Fitting a nanobody to a helical surface of mixed charge

A protein surface that mixes charged and oily side chains poses an awkward problem. A binder gains by covering the oily patches, but doing so strips water from nearby charges, which then need new partners. The target here, a Syntaxin 6/10/61 N-terminal domain-containing protein from Collembola (possibly just one domain of it), presents such a mixture along its helices. The binder is a nanobody of 118 residues.

Target sequence: MSLDDPFIVVKDEVCKALGRTRELFQHWSENCQGSNEVSEWVASQLRNGLRSLEWDLDDLEATLAIAKRQGLRDNKEISSRLNFIIKTRQEIQISIILWRNWEIKR

Starting nanobody: QVQLQESGGGLVQAGGSLRLSCAASAALSSIKTVGWYRQAPGKERAAAAAALGDVPLGAADSVKGRFTISRDNAKNTVYLQMNSLKPEDTAVYYCAARRWGFDALLYWGQGTQVTVSS

Predicted structure:
Amino acid sequence: MSLDDPFIVVKDEVCKALGRTRELFQHWSENCQGSNEVSEWVASQLRNGLRSLEWDLDDLEATLAIAKRQGLRDNKEISSRLNFIIKTRQEIQISIILWRNWEIKR
Amino acid sequence: QVQLQESGGGLVQAGGSLRLSCAASAALSSIKTVGWYRQAPGKERAAAAAALGDVPLGAADSVKGRFTISRDNAKNTVYLQMNSLKPEDTAVYYCAARRWGFDALLYWGQGTQVTVSS
């Protein structure tokens, strides 16, 4: 099936992944002093989620570059979509830093 | 689990064309992105072209304008059309795919050799 507007489809996936990532971070922060097995499982799920989010954001940026070059969207829509990408990257950057620091110290 | 199998490689003279195929074991509707990567002898594997569904995401500068990605959903197959081939395009070509959902795995094919003679 062709994607009519791939930005919207991937954005929906990103929003779901952000929700899952927030849940994993809350669980990890509340239980990081608990079982080593639970902490490793949560860290693995978090690593996979953050990697997937980074790939999706890269894909979203690529769709915007193509849309802008081809004149498919007006400048206001392009700016709105770019703002979503920027804010999403900012949110996960904090999570990436915290997760990386945990992996180093463990 | 997605299995990928490349085909269509071979020996071609400079200036020639090849079309690579990547057959997937899952419906292409379940696959978010497909990328074509290549690894020349002694070099690291590098991205050549990628698509999100039917939408091309771009191609590496070294192949821009010469390589085109496409798909045939009925055959569960993604293609890389390679035109105006140069000896520096000689490499093993791999397809890789990501599925929709929270799967962070990148599924790889085994590769197909493309050799461009001068």

Every structure and every verdict on binding here is a computed prediction, not a measurement. Residues are numbered sequentially along each chain, without an antibody numbering scheme. A script chooses the substitutions, and each variant is built on and compared with the incumbent, the best design so far.

1. What do Lys32Arg in CDR1 and Phe102Glu in CDR3 do together? They give a poorer predicted binder. In the starting design, Lys32 forms a salt bridge with target Asp56, while Phe102 rests against target Ala17 and Arg20. Glutamate could pair with that arginine but gives up the ring's broad surface. The variant has no reliable pose, so its contacts cannot be read.

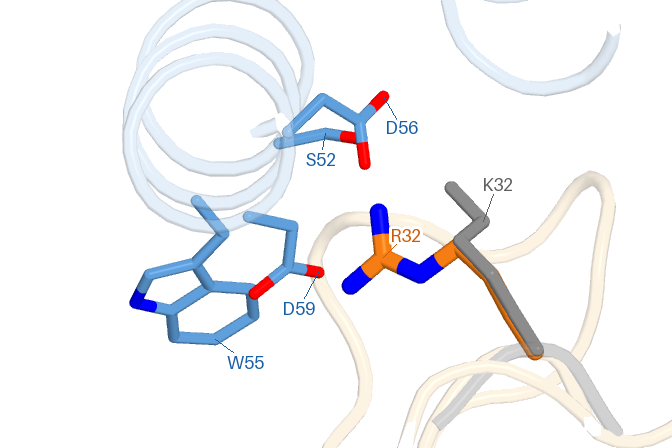
Lys32Arg overlaid on the earlier pose near Ser52, Trp55, Asp56 and Asp59, with the old side chain gray, the new one orange and target residues blue. In every panel, a dashed line is a polar contact in that particular model; only those that persist from model to model count as bonds in the text.

2. How does Lys32Arg fare alongside Arg98Ile in CDR3? The modelled interaction gets weaker. Arg98 lies against target Trp55 and pairs with Asp56 and Asp59. Isoleucine cannot balance those acids, a plausible cost, though the variant's placement is uncertain and either substitution could be responsible.

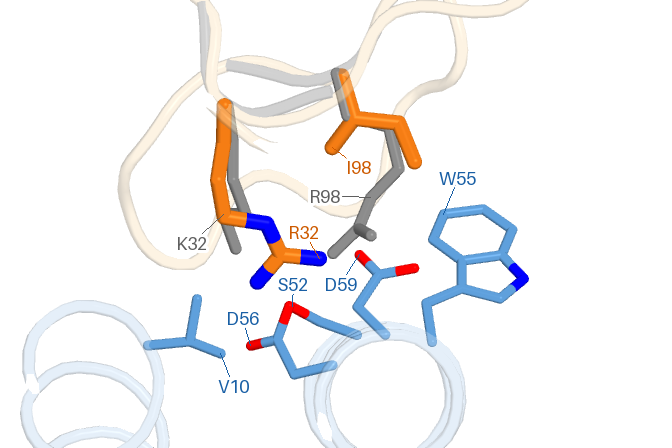
Arg98Ile and Lys32Arg overlaid on the earlier pose near Trp55, Asp56 and Asp59.

3. What about Thr33Phe in CDR1 with Gly58His in CDR2? The pair is predicted to destabilize the complex. Thr33 only grazes target Asp59, as Gly58 does Ile66. Rings might crowd these spots or reshape the loops, but no dependable pose emerges to show it.

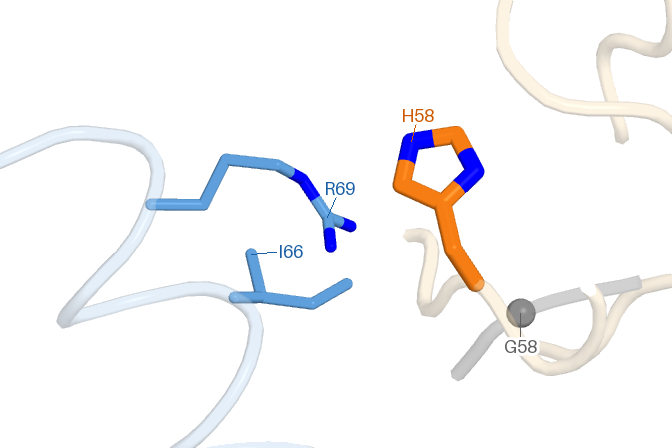
Gly58His beside target Ile66 and Arg69.

4. What follows from Asp54Glu in CDR2 and Ala104Val in CDR3? This variant is a poorer predicted binder. Asp54 hydrogen-bonds to target Ser2, including its backbone, and Ala104 sits against target Asn48. Extra length could upset the hydrogen bonds and branching could spoil the fit, but the docking is too uncertain to tell.

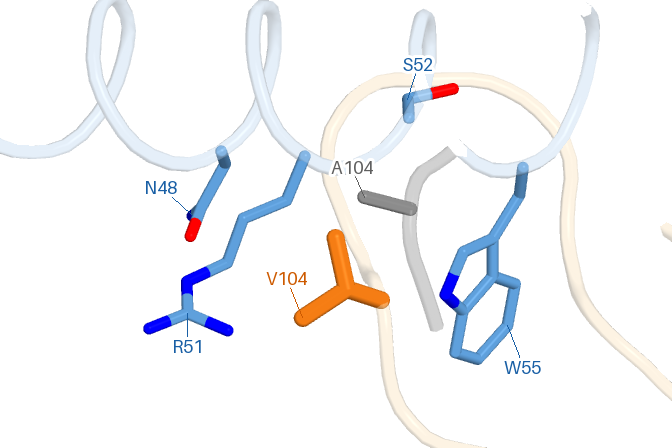
Ala104Val near target Asn48, Arg51, Ser52 and Trp55.

5. How does CDR3 respond to Arg98Thr and Leu106Val? They are predicted to be damaging, and the binder finds no settled position. Leu106 merely brushes target Trp55, whereas Arg98 both lies against it and pairs with the aspartates. Threonine is short and neutral, so lost charge pairing is again a suspect.

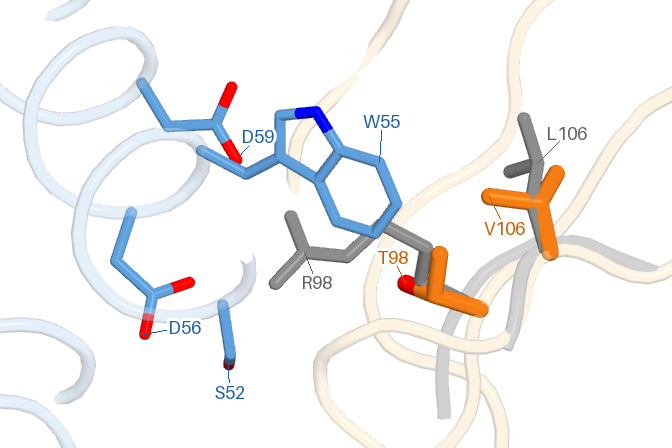
Arg98Thr and Leu106Val overlaid on the earlier pose near Trp55, Asp56 and Asp59.

6. What happens with Lys32Leu and Ala104Glu? The modelled interaction weakens, leaving no trustworthy pose. Leucine cannot keep the salt bridge to target Asp56, and glutamate adds a charge where a methyl group met target Asn48. Either could hurt, and the starting design remains the incumbent.

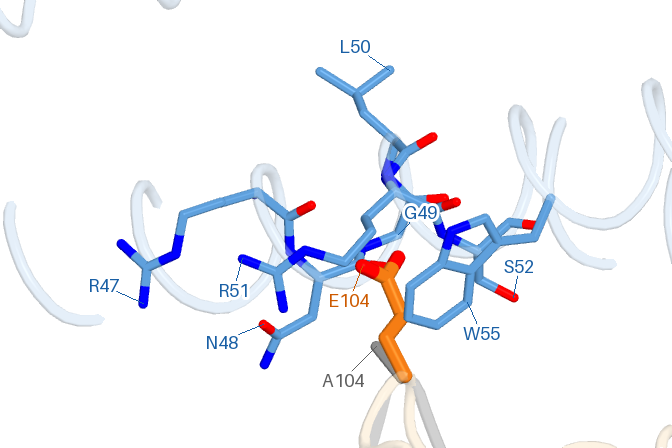
Ala104Glu overlaid on the earlier pose near Asn48, Arg51 and Ser52.

7. What comes of Trp100Tyr and Ala104Tyr, both in CDR3? They make a better predicted binder, which becomes the incumbent. Tyr100 keeps the tryptophan's contacts with target Val9 and Glu13. Tyr104 extends beyond target Asn48 to Gly49 and Ser52 and hydrogen-bonds to Arg20. Elsewhere, binder Lys32 gains a salt bridge to Glu13 and Leu52 reaches Asp59, while Asp54 loses its packing against Ser2. The wider reach of Tyr104 may help, but neither tyrosine is tested alone.

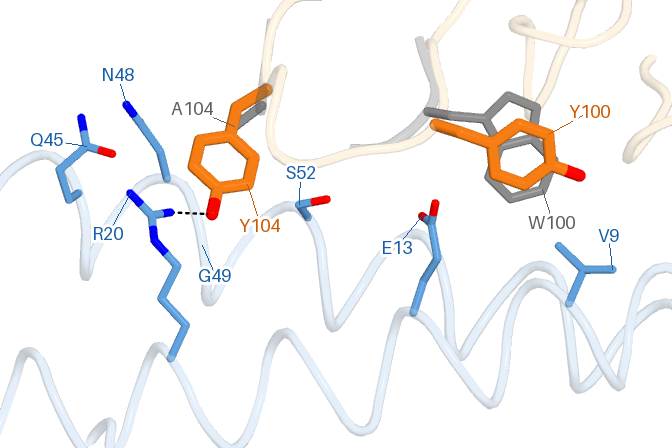
Ala104Tyr and Trp100Tyr with target Val9, Glu13, Arg20, Asn48, Gly49 and Ser52.

8. What does Leu52Arg in CDR2 do by itself? It is predicted to destabilize the complex. Leu52 nestles against target Pro6, Val10 and Asp59. Arginine might seem suited to the nearby acids, yet no convincing pose appears, perhaps because this binding arrangement cannot accommodate the longer, charged side chain.

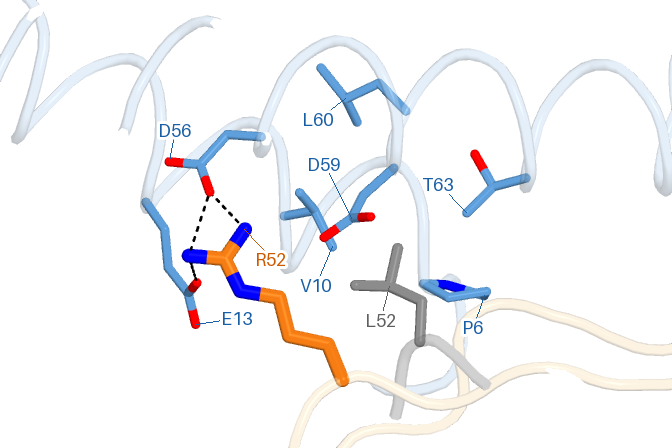
Leu52Arg among target Pro6, Val10, Glu13, Asp56 and Asp59.

9. How do Phe102Met and Tyr104Ala perform? The modelled interaction gets much weaker, with no clear docking. In the incumbent, Phe102 covers target Lys16, Ala17 and Arg20, and Tyr104 hydrogen-bonds to that same arginine. Removing both rings may leave CDR3 too little to hold on with there.

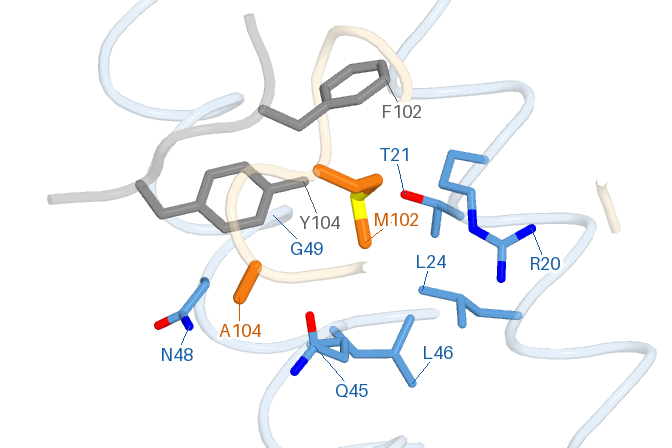
Phe102Met and Tyr104Ala near target Arg20, Thr21, Leu24, Gln45 and Asn48.

10. And Leu52Met with Phe102Arg? This is a far poorer predicted binder, again without a credible pose. Methionine preserves the oily character that faces target Pro6 and Val10, but arginine brings positive charge toward target Lys16 and Arg20. Repulsion is a reasonable guess, though the two effects cannot be separated.

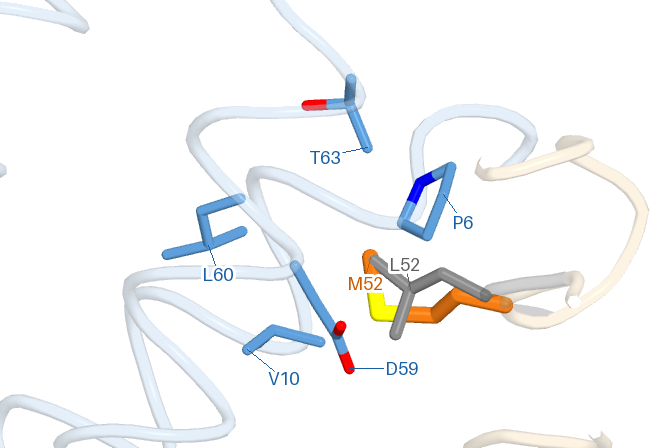
Leu52Met overlaid on the earlier pose near Pro6, Val10 and Asp59.

11. What is the effect of Leu52Arg with its CDR2 neighbor Pro56Thr? The combination is predicted to be severely damaging. Pro56 hardly meets target Ile66, but proline restrains a backbone, so threonine may loosen the loop just as the leucine against target Val10 is lost. The pose is too uncertain to confirm this.

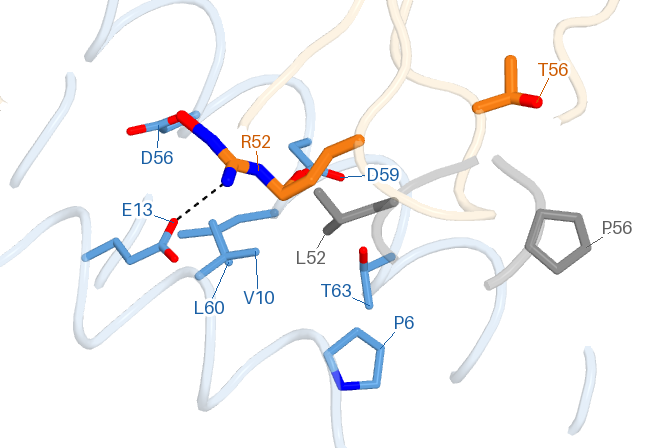
Leu52Arg and Pro56Thr, with target Pro6, Val10, Glu13, Asp56 and Asp59.

12. What do Asp103Asn and Leu105Glu in CDR3 bring? They are predicted to destabilize the complex greatly. Neither original residue keeps a steady hold on the target, and the variant cannot be placed reliably, so contacts do not explain the loss.

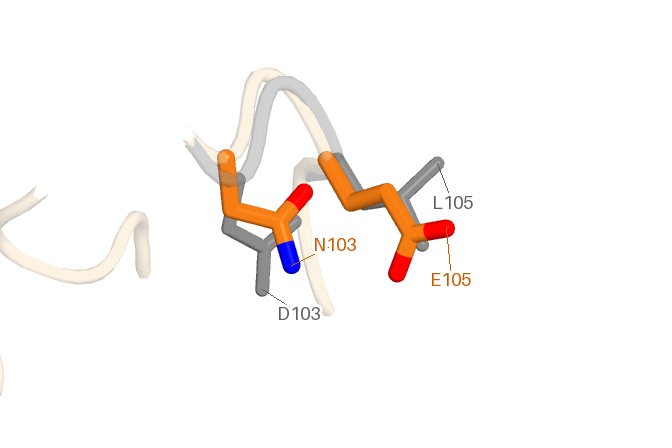
Asp103Asn and Leu105Glu overlaid on the earlier pose, with no target residue close enough to draw.

13. How does Leu52Arg do with Tyr104Ala? The modelled interaction gets stronger, and this variant takes over as incumbent. The pose shifts: Arg52 leaves target Pro6, stays against Val10 and Asp59, and forms salt bridges with Glu13, Asp56 and Asp59. Ala104 touches target Asn48 and Arg51, giving up the tyrosine's bond to Arg20.

Nearby, binder Lys32 loses Glu13 but hydrogen-bonds to target Ser52, Tyr100 loses Val9 but hydrogen-bonds to Glu13, and Arg98 lets go of Asp56. Framework Lys64 ends up near the like charge of target Arg69. Since Leu52Arg alone is a predicted loss, the smaller residue at 104 may permit the shift that seats arginine among the acids.

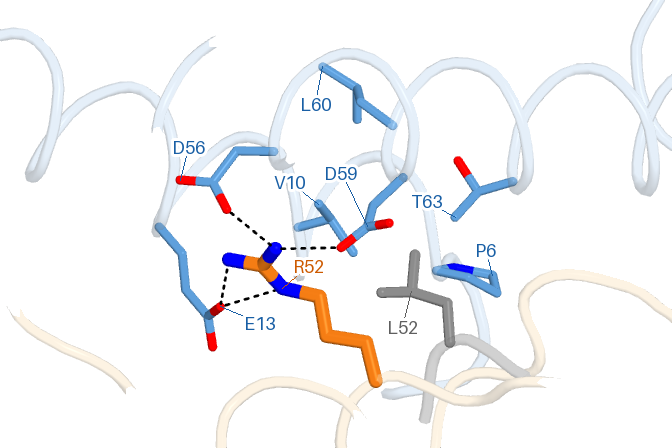
Leu52Arg with target Val10, Glu13, Asp56 and Asp59.

14. What results from Lys32Tyr and Tyr100His? The variant is a much poorer predicted binder. Tyr32 makes no lasting contact, forfeiting the lysine's links to target Ser52 and Asp56. His100 leaves target Glu13 to lie against Trp55 and Asp56, hydrogen-bonding to Asp56 and Asp59. Binder Arg52 also loses Glu13, and Ala104 loses Arg51. New contacts from binder Thr33, Gly101 and Phe102 apparently cannot make up for the broken salt bridges.

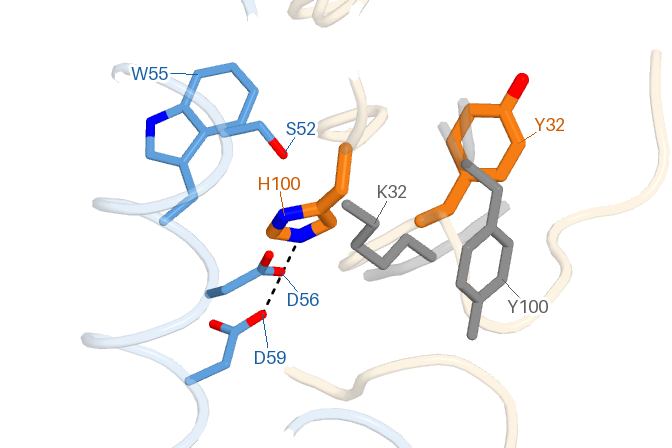
Tyr100His and Lys32Tyr near Ser52, Trp55, Asp56 and Asp59, with the old binder overlaid on the new pose.

15. What does Arg52Tyr do on its own? It is predicted to be highly damaging, and no firm pose remains. Tyrosine could cover target Val10, but it has no positive charge for Glu13, Asp56 and Asp59. The shifted arrangement seems to depend on that pairing.

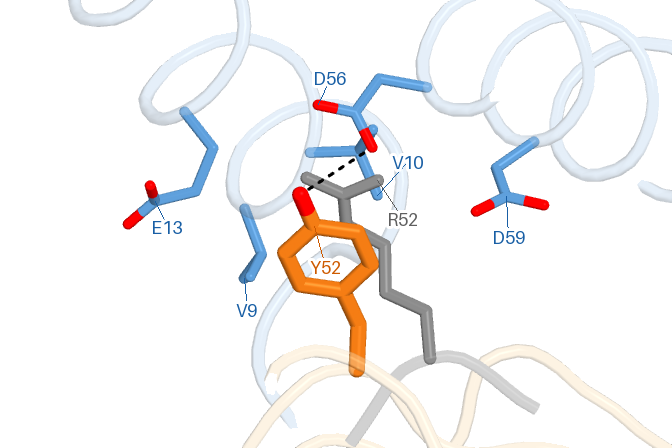
Arg52Tyr near target Val10, Glu13, Asp56 and Asp59.

16. How about Arg98His alone? The modelled interaction gets weaker. Histidine still lies against target Trp55, but the salt bridge to Asp59 disappears, even as binder Thr33 gains a hydrogen bond to that acid and Leu106 settles against Trp55. Histidine is shorter and mostly neutral, which suggests that arginine's reach and charge matter here.

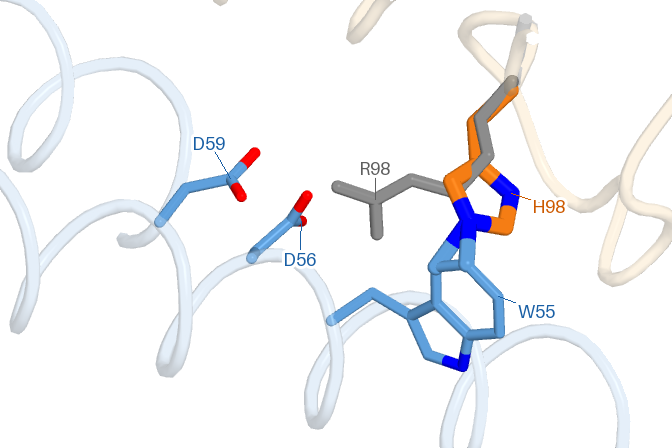
Arg98His beside target Trp55, Asp56 and Asp59.

17. What happens when Gly58Tyr accompanies Arg98Met? The pair is predicted to destabilize the complex sharply, leaving the docking unresolved. Methionine could lie along target Trp55 but cannot form a salt bridge with Asp59, consistent with the other losses at 98. A bulky ring where glycine skims target Ile66 may also contribute.

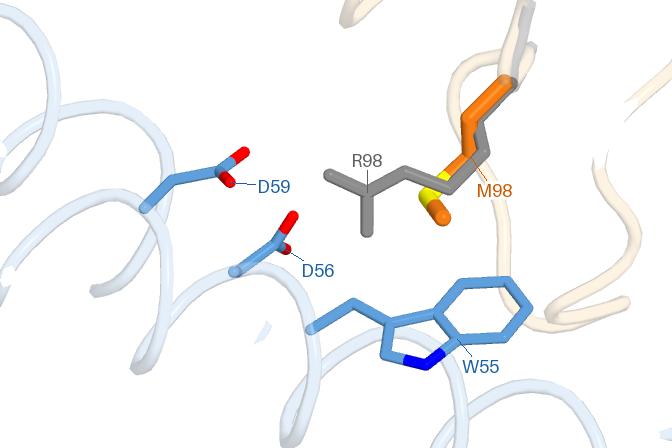
Arg98Met overlaid on the earlier pose near Trp55, Asp56 and Asp59.

18. What does Leu105Glu do alone? It is predicted to be advantageous, and it is kept. Both leucine and glutamate make only glancing contact with target Trp55, so the contacts do not explain the gain. Its earlier loss came with Asp103Asn and on a different incumbent, and either difference could matter.

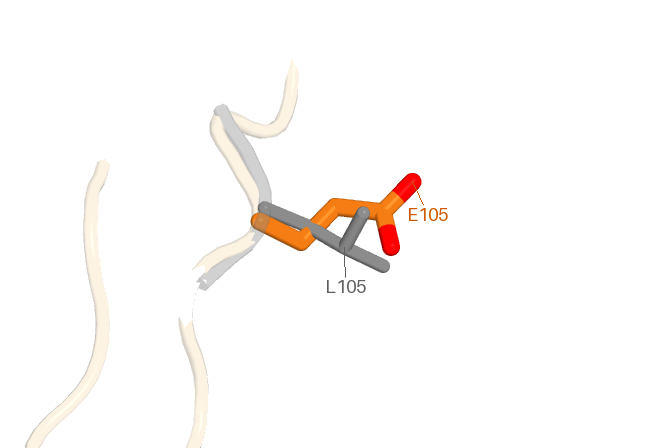
Leu105Glu, with no target residue close enough to draw.

That variant is the best overall. It carries Leu52Arg, Trp100Tyr and Leu105Glu, with position 104 back at alanine. It is a far better predicted binder than the start, although confidence in its interface is only moderate.

Final nanobody: QVQLQESGGGLVQAGGSLRLSCAASAALSSIKTVGWYRQAPGKERAAAAAARGDVPLGAADSVKGRFTISRDNAKNTVYLQMNSLKPEDTAVYYCAARRYGFDAELYWGQGTQVTVSS

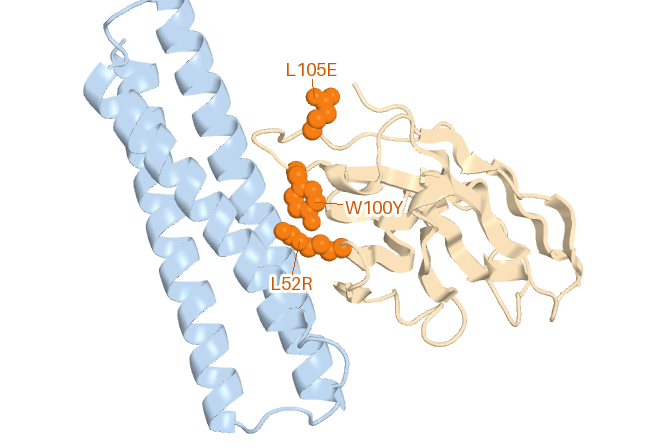
The whole final complex, with the target pale blue, the binder pale orange and side chains that differ from the start as orange spheres.

What does this target want from a binder? The predictions favor long, positive side chains facing its acidic cluster. Binder Arg52 pairs with Glu13, Asp56 and Asp59, Lys32 with Asp56, and Arg98 with Asp59 while lying against Trp55. Tyr100 and Thr33 add hydrogen bonds to Glu13 and Asp59, respectively.

Around that core, the models favor nonpolar cover: binder Val55 on Pro6, Val9 and Val10, Leu57 on Asp59 and Ala62, and Phe102 across Arg20, Thr21, Leu24, Gln45 and Gly49. Arginine at 52 is favored in the company of a small alanine at 104, and glutamate at 105 is preferred in that setting for reasons that remain unclear.

The predictions argue most directly against removing the positive charge at 52 or 98 from this arrangement, and against combining Arg52 with Tyr104. Replacing Lys32 or Phe102, or putting a ring at 58, also fares badly in the models, but only ever alongside another substitution, so those warnings are less certain.